User: How does this starting nanobody sit on its target, a TusA family sulfurtransferase from Clostridium?

Target: MSYYKMNIIGRINLSDYSNIHDYMEIIGPEDEFTVMMENSNEEDIQVLCNMLQTEKFNILEKGGSENGWLFIRANKKK

Starting nanobody: QVQLQESGGGLVQPGGSLRLSCAASGFTFDTFLESWVRQAPGEGREWVSDINSDGSETYYADSVKGRFTIARDNVKNTLYLLMDSLKSDDTAVYYCARLDFDLGLPPFKFYWGQGTQVTVSS

Modelled complex:
């Protein structure tokens, strides 16, 4: 089991989406993937969630903090 | 299927200017983002700039703000990067890229060009 983590500050740019997508291709069924986002907007978060679901990831948890960051934790089960 | 072809690279002196072009051809879905990304020798890819689908929002990496301008021409279906005040650190292969998707329907599609070399040296 491996834990993959990415940190993104500000808007999720095209390279961020591409890097996330590349990680999705190497993540196995026993692995977890977490994207940490600071000062992102709601549209980017929705696009990321749609990308994860399209690539057969389960969204395990979405959360935030009072410091203006959000996270999405997901795994690739099934 | 989208094909992206960059052009306009070359050798330029520090302080010089270049305009890169990226022509898109083939069938297209709704575009979410168009982008310029660069890769210097022996380094990873570095995001340079994005423009959204209607061109109303543009974004730049801190390293190029104030010097580079992203633009597009919807009639010609062409993406541009106007580069001013070029520095040696700007030497890289520049790729154009697109992320296409329809919010109601997958799939997401990433398209990358083949790259154009920009070399800044005296």

Advisor: It covers a mostly helical surface. The nanobody's CDR1, CDR3 and framework surround target Leu14, CDR2 meets target Arg11, and CDR3 extends across target Tyr17, His21, Val47, Met51 and Thr54. All structures and binding outcomes here are computed rather than measured. Numbering runs sequentially along each chain, not by an antibody scheme.

User: Binder Leu33 rests against target Leu14 and Tyr17. Is binding lower or higher after mutating leucine 33 to glycine?

Advisor: Far lower, by prediction, and the mutant has no reliable pose. Glycine has no side chain, so it probably leaves a hydrophobic gap and loosens CDR1.

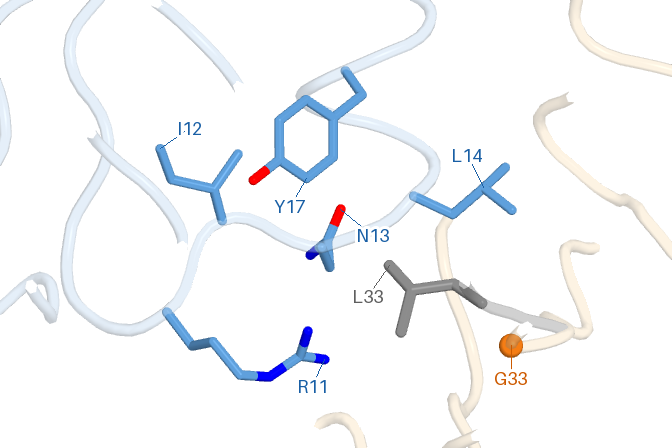
Leucine 33 to glycine near target Leu14 and Tyr17, with the old side chain gray, the new residue orange and target residues blue. Each close-up shows one of several predicted models, with close polar atoms joined by dashes; the description keeps to bonds found in a majority of the models.

User: Binder Pro106 touches target Thr54, and binder Phe108 covers target Val47 and Met51. Does changing proline 106 and phenylalanine 108 both to glutamine do anything to binding?

Advisor: Yes, it greatly weakens predicted binding. No convincing complex forms in the model. Flexible, polar glutamines may cost both loop stiffness and hydrophobic contact, though the two mutations can't be separated.

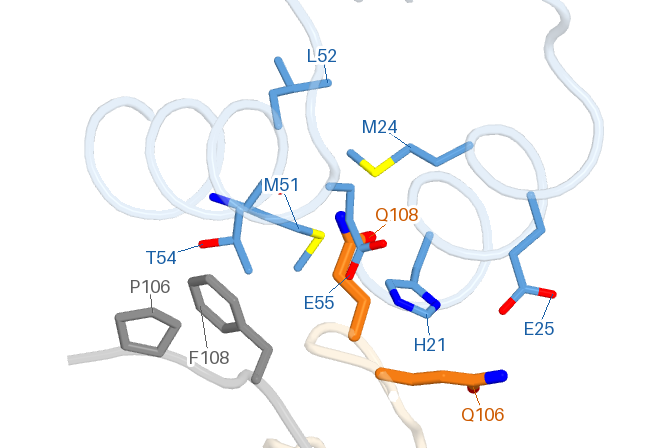
Proline 106 and phenylalanine 108 to glutamine, near target His21, Met51 and Thr54.

User: Binder Arg98 only grazes target Leu14. Up, down or flat: how does arginine 98 to glycine affect binding?

Advisor: Down sharply in the prediction, with the nanobody's placement uncertain. So slight a contact doesn't explain that; the arginine may support the base of CDR3.

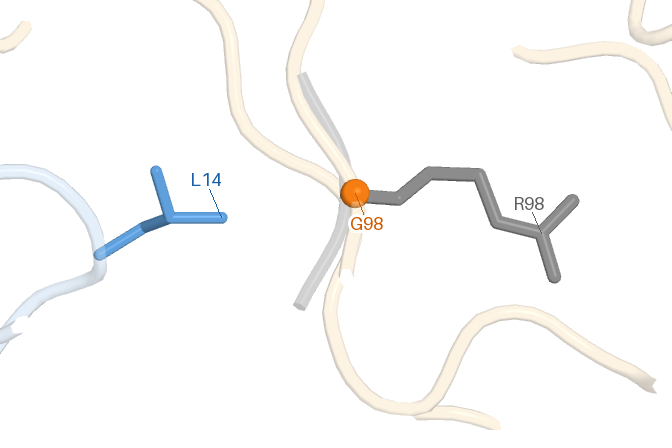
Arginine 98 to glycine, with target Leu14.

User: Binder Pro107 has no consistent contact, while its neighbor Phe108 lies on target Val47 and Met51. Is the mutant with proline 107 to serine and phenylalanine 108 to tyrosine a stronger binder?

Advisor: Yes, it is predicted to be stronger, and becomes the best design so far. The Ser107 backbone hydrogen-bonds to target Asn50 and Thr54. Tyr108 hydrogen-bonds to target His21 and Glu55 and packs against them, Met51 and Thr54. Binder Asp102 and Pro106 gain backbone bonds to target Asn50 and Thr54 respectively, while binder Phe32 loses its packing and Leu99 leaves target Leu14. Tyrosine plausibly suits this partly polar patch, and serine frees a backbone NH, but neither can take sole credit.

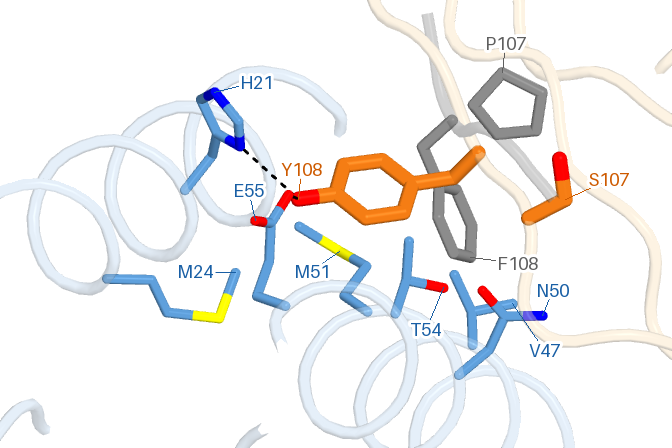
Proline 107 to serine and phenylalanine 108 to tyrosine, near target His21, Asn50, Thr54 and Glu55.

User: Binder Ser107 now bonds to target Asn50 and Thr54, and binder Phe110 contacts target Tyr17, Ser18, His21 and Met51. Were this design to carry serine 107 to lysine and phenylalanine 110 to tyrosine, how would it fare?

Advisor: Likely far worse than the best design so far. The modelled pose is unreliable. A hydroxyl may fit poorly in the enclosed space at 110, or lysine may disturb the loop.

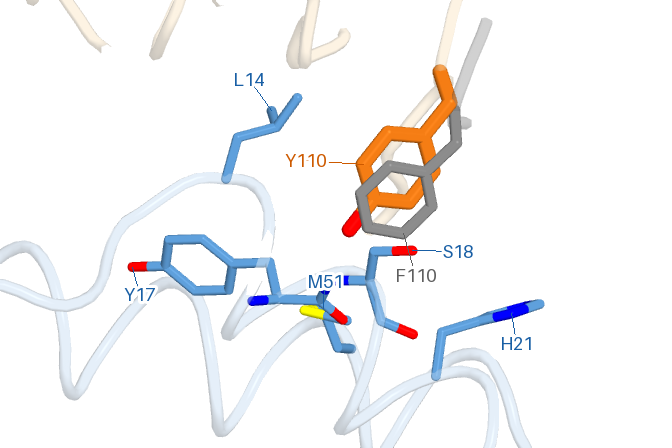
Phenylalanine 110 to tyrosine, near target Tyr17, Ser18, His21 and Met51.

User: Binder Asp50 forms a salt bridge with target Arg11 and hydrogen-bonds to the target's Leu14 backbone; binder Tyr59 leans on that arginine. Is binding lower or higher after aspartate 50 to isoleucine and tyrosine 59 to glutamate?

Advisor: Predicted binding is much lower, with no dependable arrangement of the chains. Isoleucine can make neither polar interaction, and glutamate at 59 apparently can't compensate, though either mutation could be responsible.

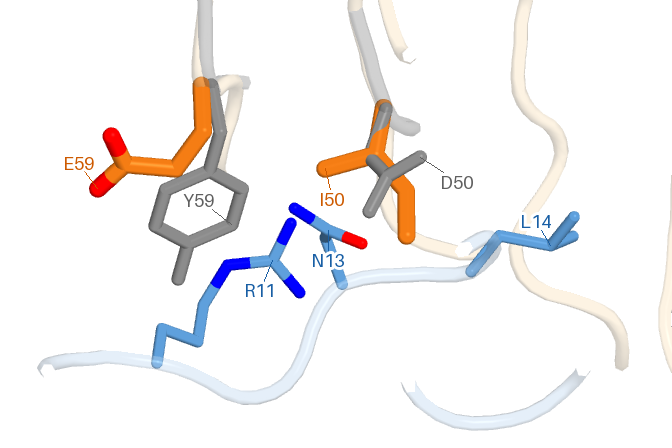
Aspartate 50 to isoleucine and tyrosine 59 to glutamate, near target Arg11, Asn13 and Leu14.

User: Binder Ser53 makes no lasting contact, and binder Leu103 brushes target Gln46 and Val47. Does serine 53 to arginine with leucine 103 to tyrosine do anything at all?

Advisor: Yes, it strengthens computed binding, and both mutations are carried forward. Each new residue just reaches target Glu43. Binder Phe32 settles against target Tyr17, Glu43 and Val47, while binder Asp102 loses its backbone bond. Arginine's attraction to the glutamate or the restored packing might help, but the light direct contacts explain little.

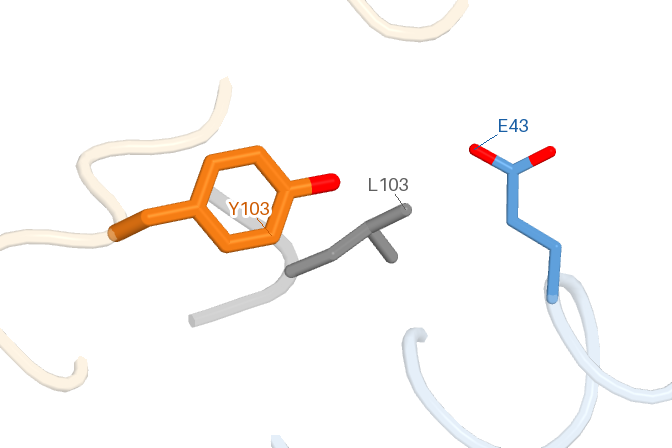
Leucine 103 to tyrosine, with target Glu43.

User: Binder Ser35 sits against target Leu14. Up, down or flat for serine 35 to arginine?

Advisor: Far down, according to the prediction, which finds no trustworthy pose. A long, charged side chain probably can't fit beside that leucine.

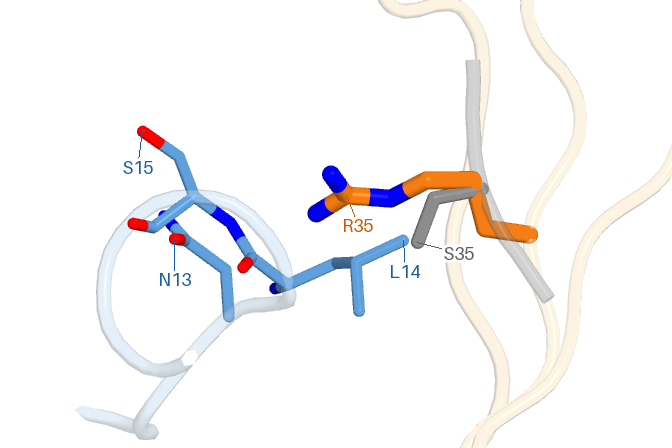
Serine 35 to arginine, near target Asn13, Leu14 and Ser15.

User: Binder Tyr59 touches target Arg11, and the binder's Pro106 backbone bonds to target Thr54. Do tyrosine 59 to glutamine and proline 106 to histidine make a stronger binder?

Advisor: No, a much weaker one is predicted. Gln59 still touches target Arg11, but that arginine's salt bridge moves from binder Asp50 to Glu57. His106 only skims target Thr54, and binder Phe101 loses its packing against target Val47. Either disturbed region could account for the drop.

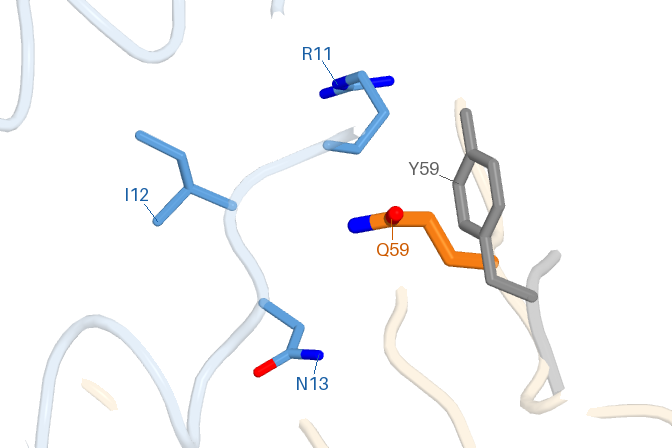
Tyrosine 59 to glutamine, near target Arg11, Ile12 and Asn13.

User: Binder Leu99 lies against target Tyr17. How would a mutant carrying leucine 99 to tyrosine fare?

Advisor: Likely much worse than the best design so far. Its position on the target can't be modelled with confidence. The larger ring probably crowds a snug hydrophobic site.

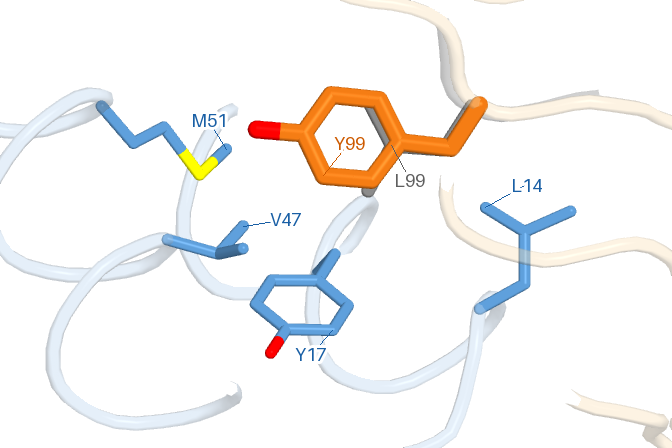
Leucine 99 to tyrosine, near target Leu14, Tyr17, Val47 and Met51.

User: Binder Arg98 hardly reaches target Leu14, while binder Phe101 presses on target Val47 and Asn50. Is binding lower or higher after arginine 98 to leucine and phenylalanine 101 to proline?

Advisor: It is expected to be far lower. Leu98 still grazes target Leu14, and Pro101 keeps only target Val47. These modest contact changes don't explain the size of the loss; either mutation may alter CDR3's shape.

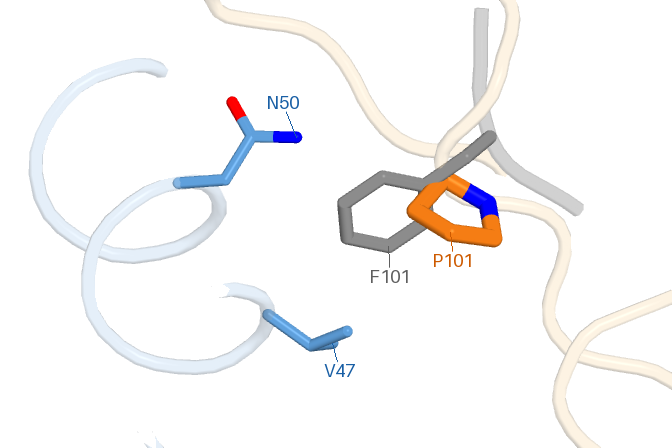
Phenylalanine 101 to proline, near target Val47 and Asn50.

User: Binder Phe32 contacts target Tyr17, Glu43 and Val47, and binder Tyr59 meets target Arg11. Does phenylalanine 32 to isoleucine with tyrosine 59 to glutamine affect binding?

Advisor: Yes, it weakens modelled binding severely. Ile32 retains only target Val47. Gln59 stays against target Arg11, which again trades binder Asp50 for Glu57. That recurrence suggests glutamine causes the switch, although no mutant isolates its cost.

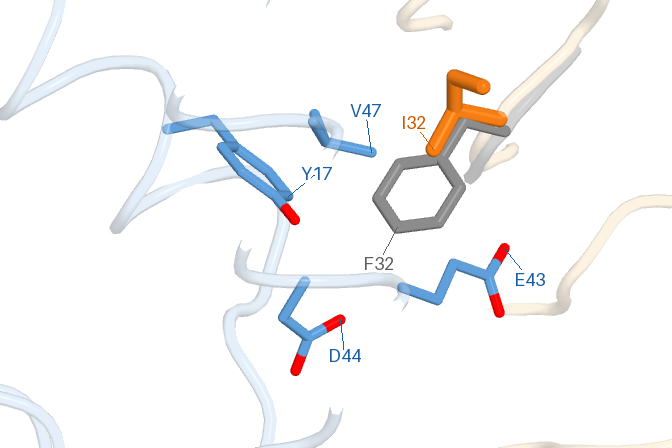
Phenylalanine 32 to isoleucine, near target Tyr17, Glu43 and Val47.

User: Binder Phe101 rests on target Val47 and Asn50. Up, down or flat for phenylalanine 101 to isoleucine?

Advisor: Up in the prediction, making this the best design so far. Ile101 touches the same residues only lightly, and binder Pro106 exchanges its bond to target Thr54 for packing against Gln53. The contacts don't readily explain the gain; perhaps a smaller side chain lets the loop settle without proline's backbone constraint.

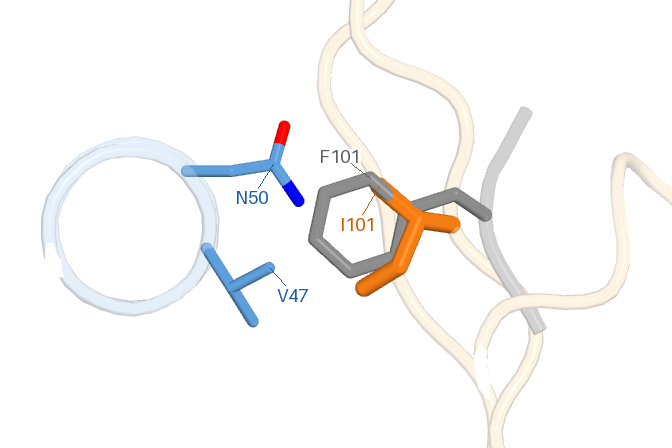
Phenylalanine 101 to isoleucine, near target Val47 and Asn50.

User: With binder Pro106 now against target Gln53, does proline 106 to glycine give a stronger binder?

Advisor: No, it is predicted to be weaker. The Gly106 backbone bonds to target Thr54, but binder Ser107 loses its own bond there. Added flexibility may make the loop costlier to hold in place.

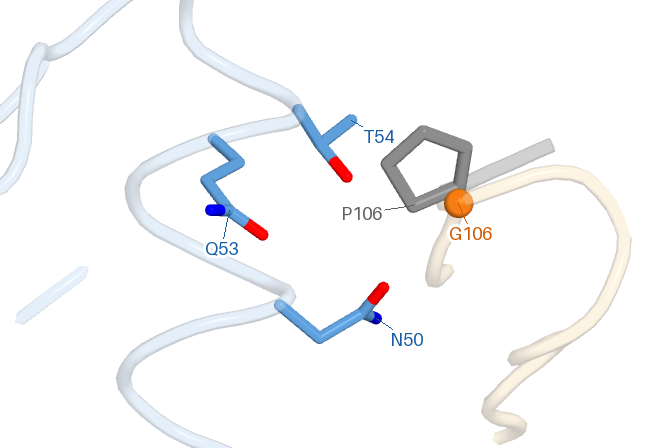
Proline 106 to glycine, near target Asn50, Gln53 and Thr54.

User: Binder Phe110 nestles against target Tyr17, Ser18 and His21. Were the binder to carry phenylalanine 110 to methionine, how would it do?

Advisor: Likely worse than the best design so far. In the model, Met110 keeps target Tyr17 and Ser18 but loses His21, suggesting that a flat ring spans this site better than a flexible chain.

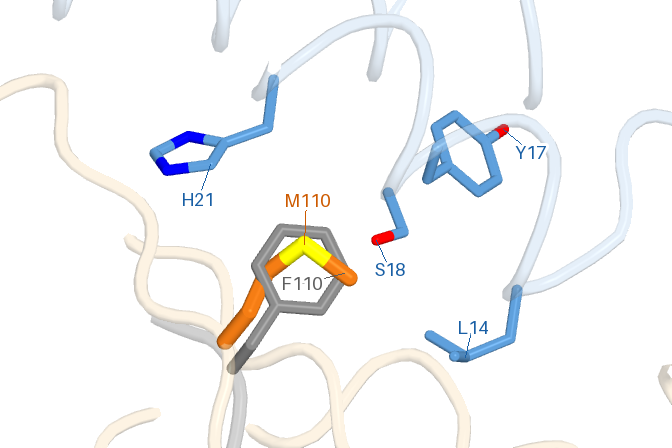
Phenylalanine 110 to methionine, near target Tyr17, Ser18 and His21.

User: Binder Tyr59 contacts target Arg11; binder Tyr108 bonds to target His21 and Glu55 and covers Met51 and Thr54. Is binding lower or higher after tyrosine 59 to tryptophan and tyrosine 108 to valine?

Advisor: Lower, as computed. Trp59 still meets target Arg11. Val108 packs against target Asn50 and Met51 and takes over binder Ser107's backbone bond to target Thr54, while binder Leu99 regains target Leu14. Losing Tyr108's hydrogen bonds is a plausible cause, but tryptophan may contribute.

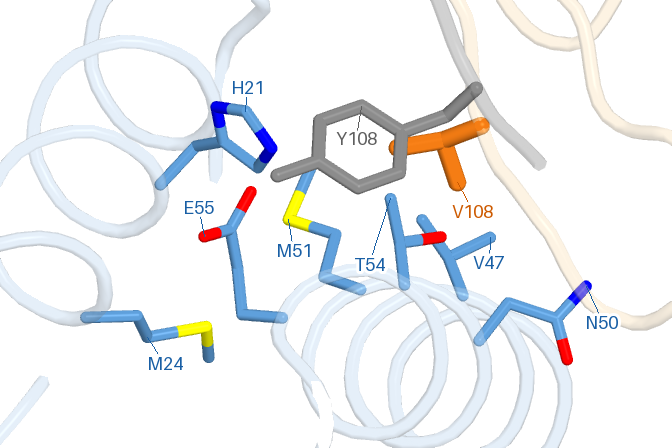
Tyrosine 108 to valine, near target His21, Asn50, Met51, Thr54 and Glu55.

User: Which design ranks highest overall?

Advisor: The one combining serine 53 to arginine, phenylalanine 101 to isoleucine, leucine 103 to tyrosine, proline 107 to serine and phenylalanine 108 to tyrosine. Its predicted binding is far better than the starting design's, and its interface is modelled confidently.

Its sequence: QVQLQESGGGLVQPGGSLRLSCAASGFTFDTFLESWVRQAPGEGREWVSDINRDGSETYYADSVKGRFTIARDNVKNTLYLLMDSLKSDDTAVYYCARLDIDYGLPSYKFYWGQGTQVTVSS

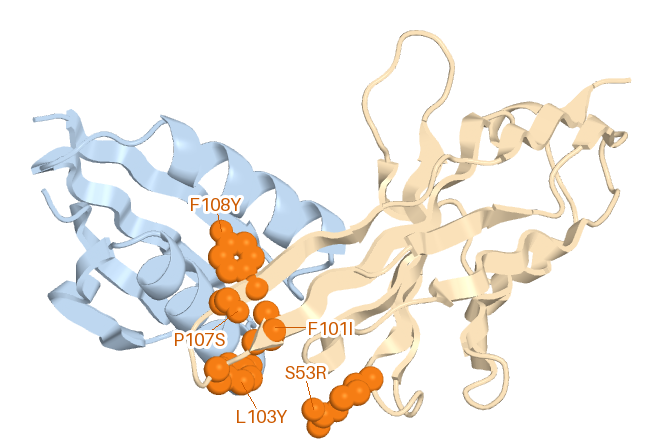
The whole final complex, with the target pale blue, the binder pale orange and side chains that differ from the start as orange spheres.

User: What does this target want from a binder?

Advisor: The predictions favor close, mostly hydrophobic packing around target Leu14 and Tyr17: leucines at binder positions 33 and 99, a small residue at 35, and phenylalanine at 110 and probably 32. At target Arg11, they favor keeping binder Asp50 and Tyr59 together.

Along the target's helix from Glu43 to Glu55, they favor isoleucine over phenylalanine at binder position 101, proline at 106, and Ser107 paired with Tyr108, which supply backbone and side-chain hydrogen bonds. Binder Arg53 and Tyr103 are likewise supported only as a pair, with the tyrosine ending up against target Gln46 and Asn50.

They argue against extra bulk at binder positions 35 and 99, glycine at 33, 98 or 106, and methionine at 110. Binder Arg98 looks worth keeping even though it scarcely meets the target.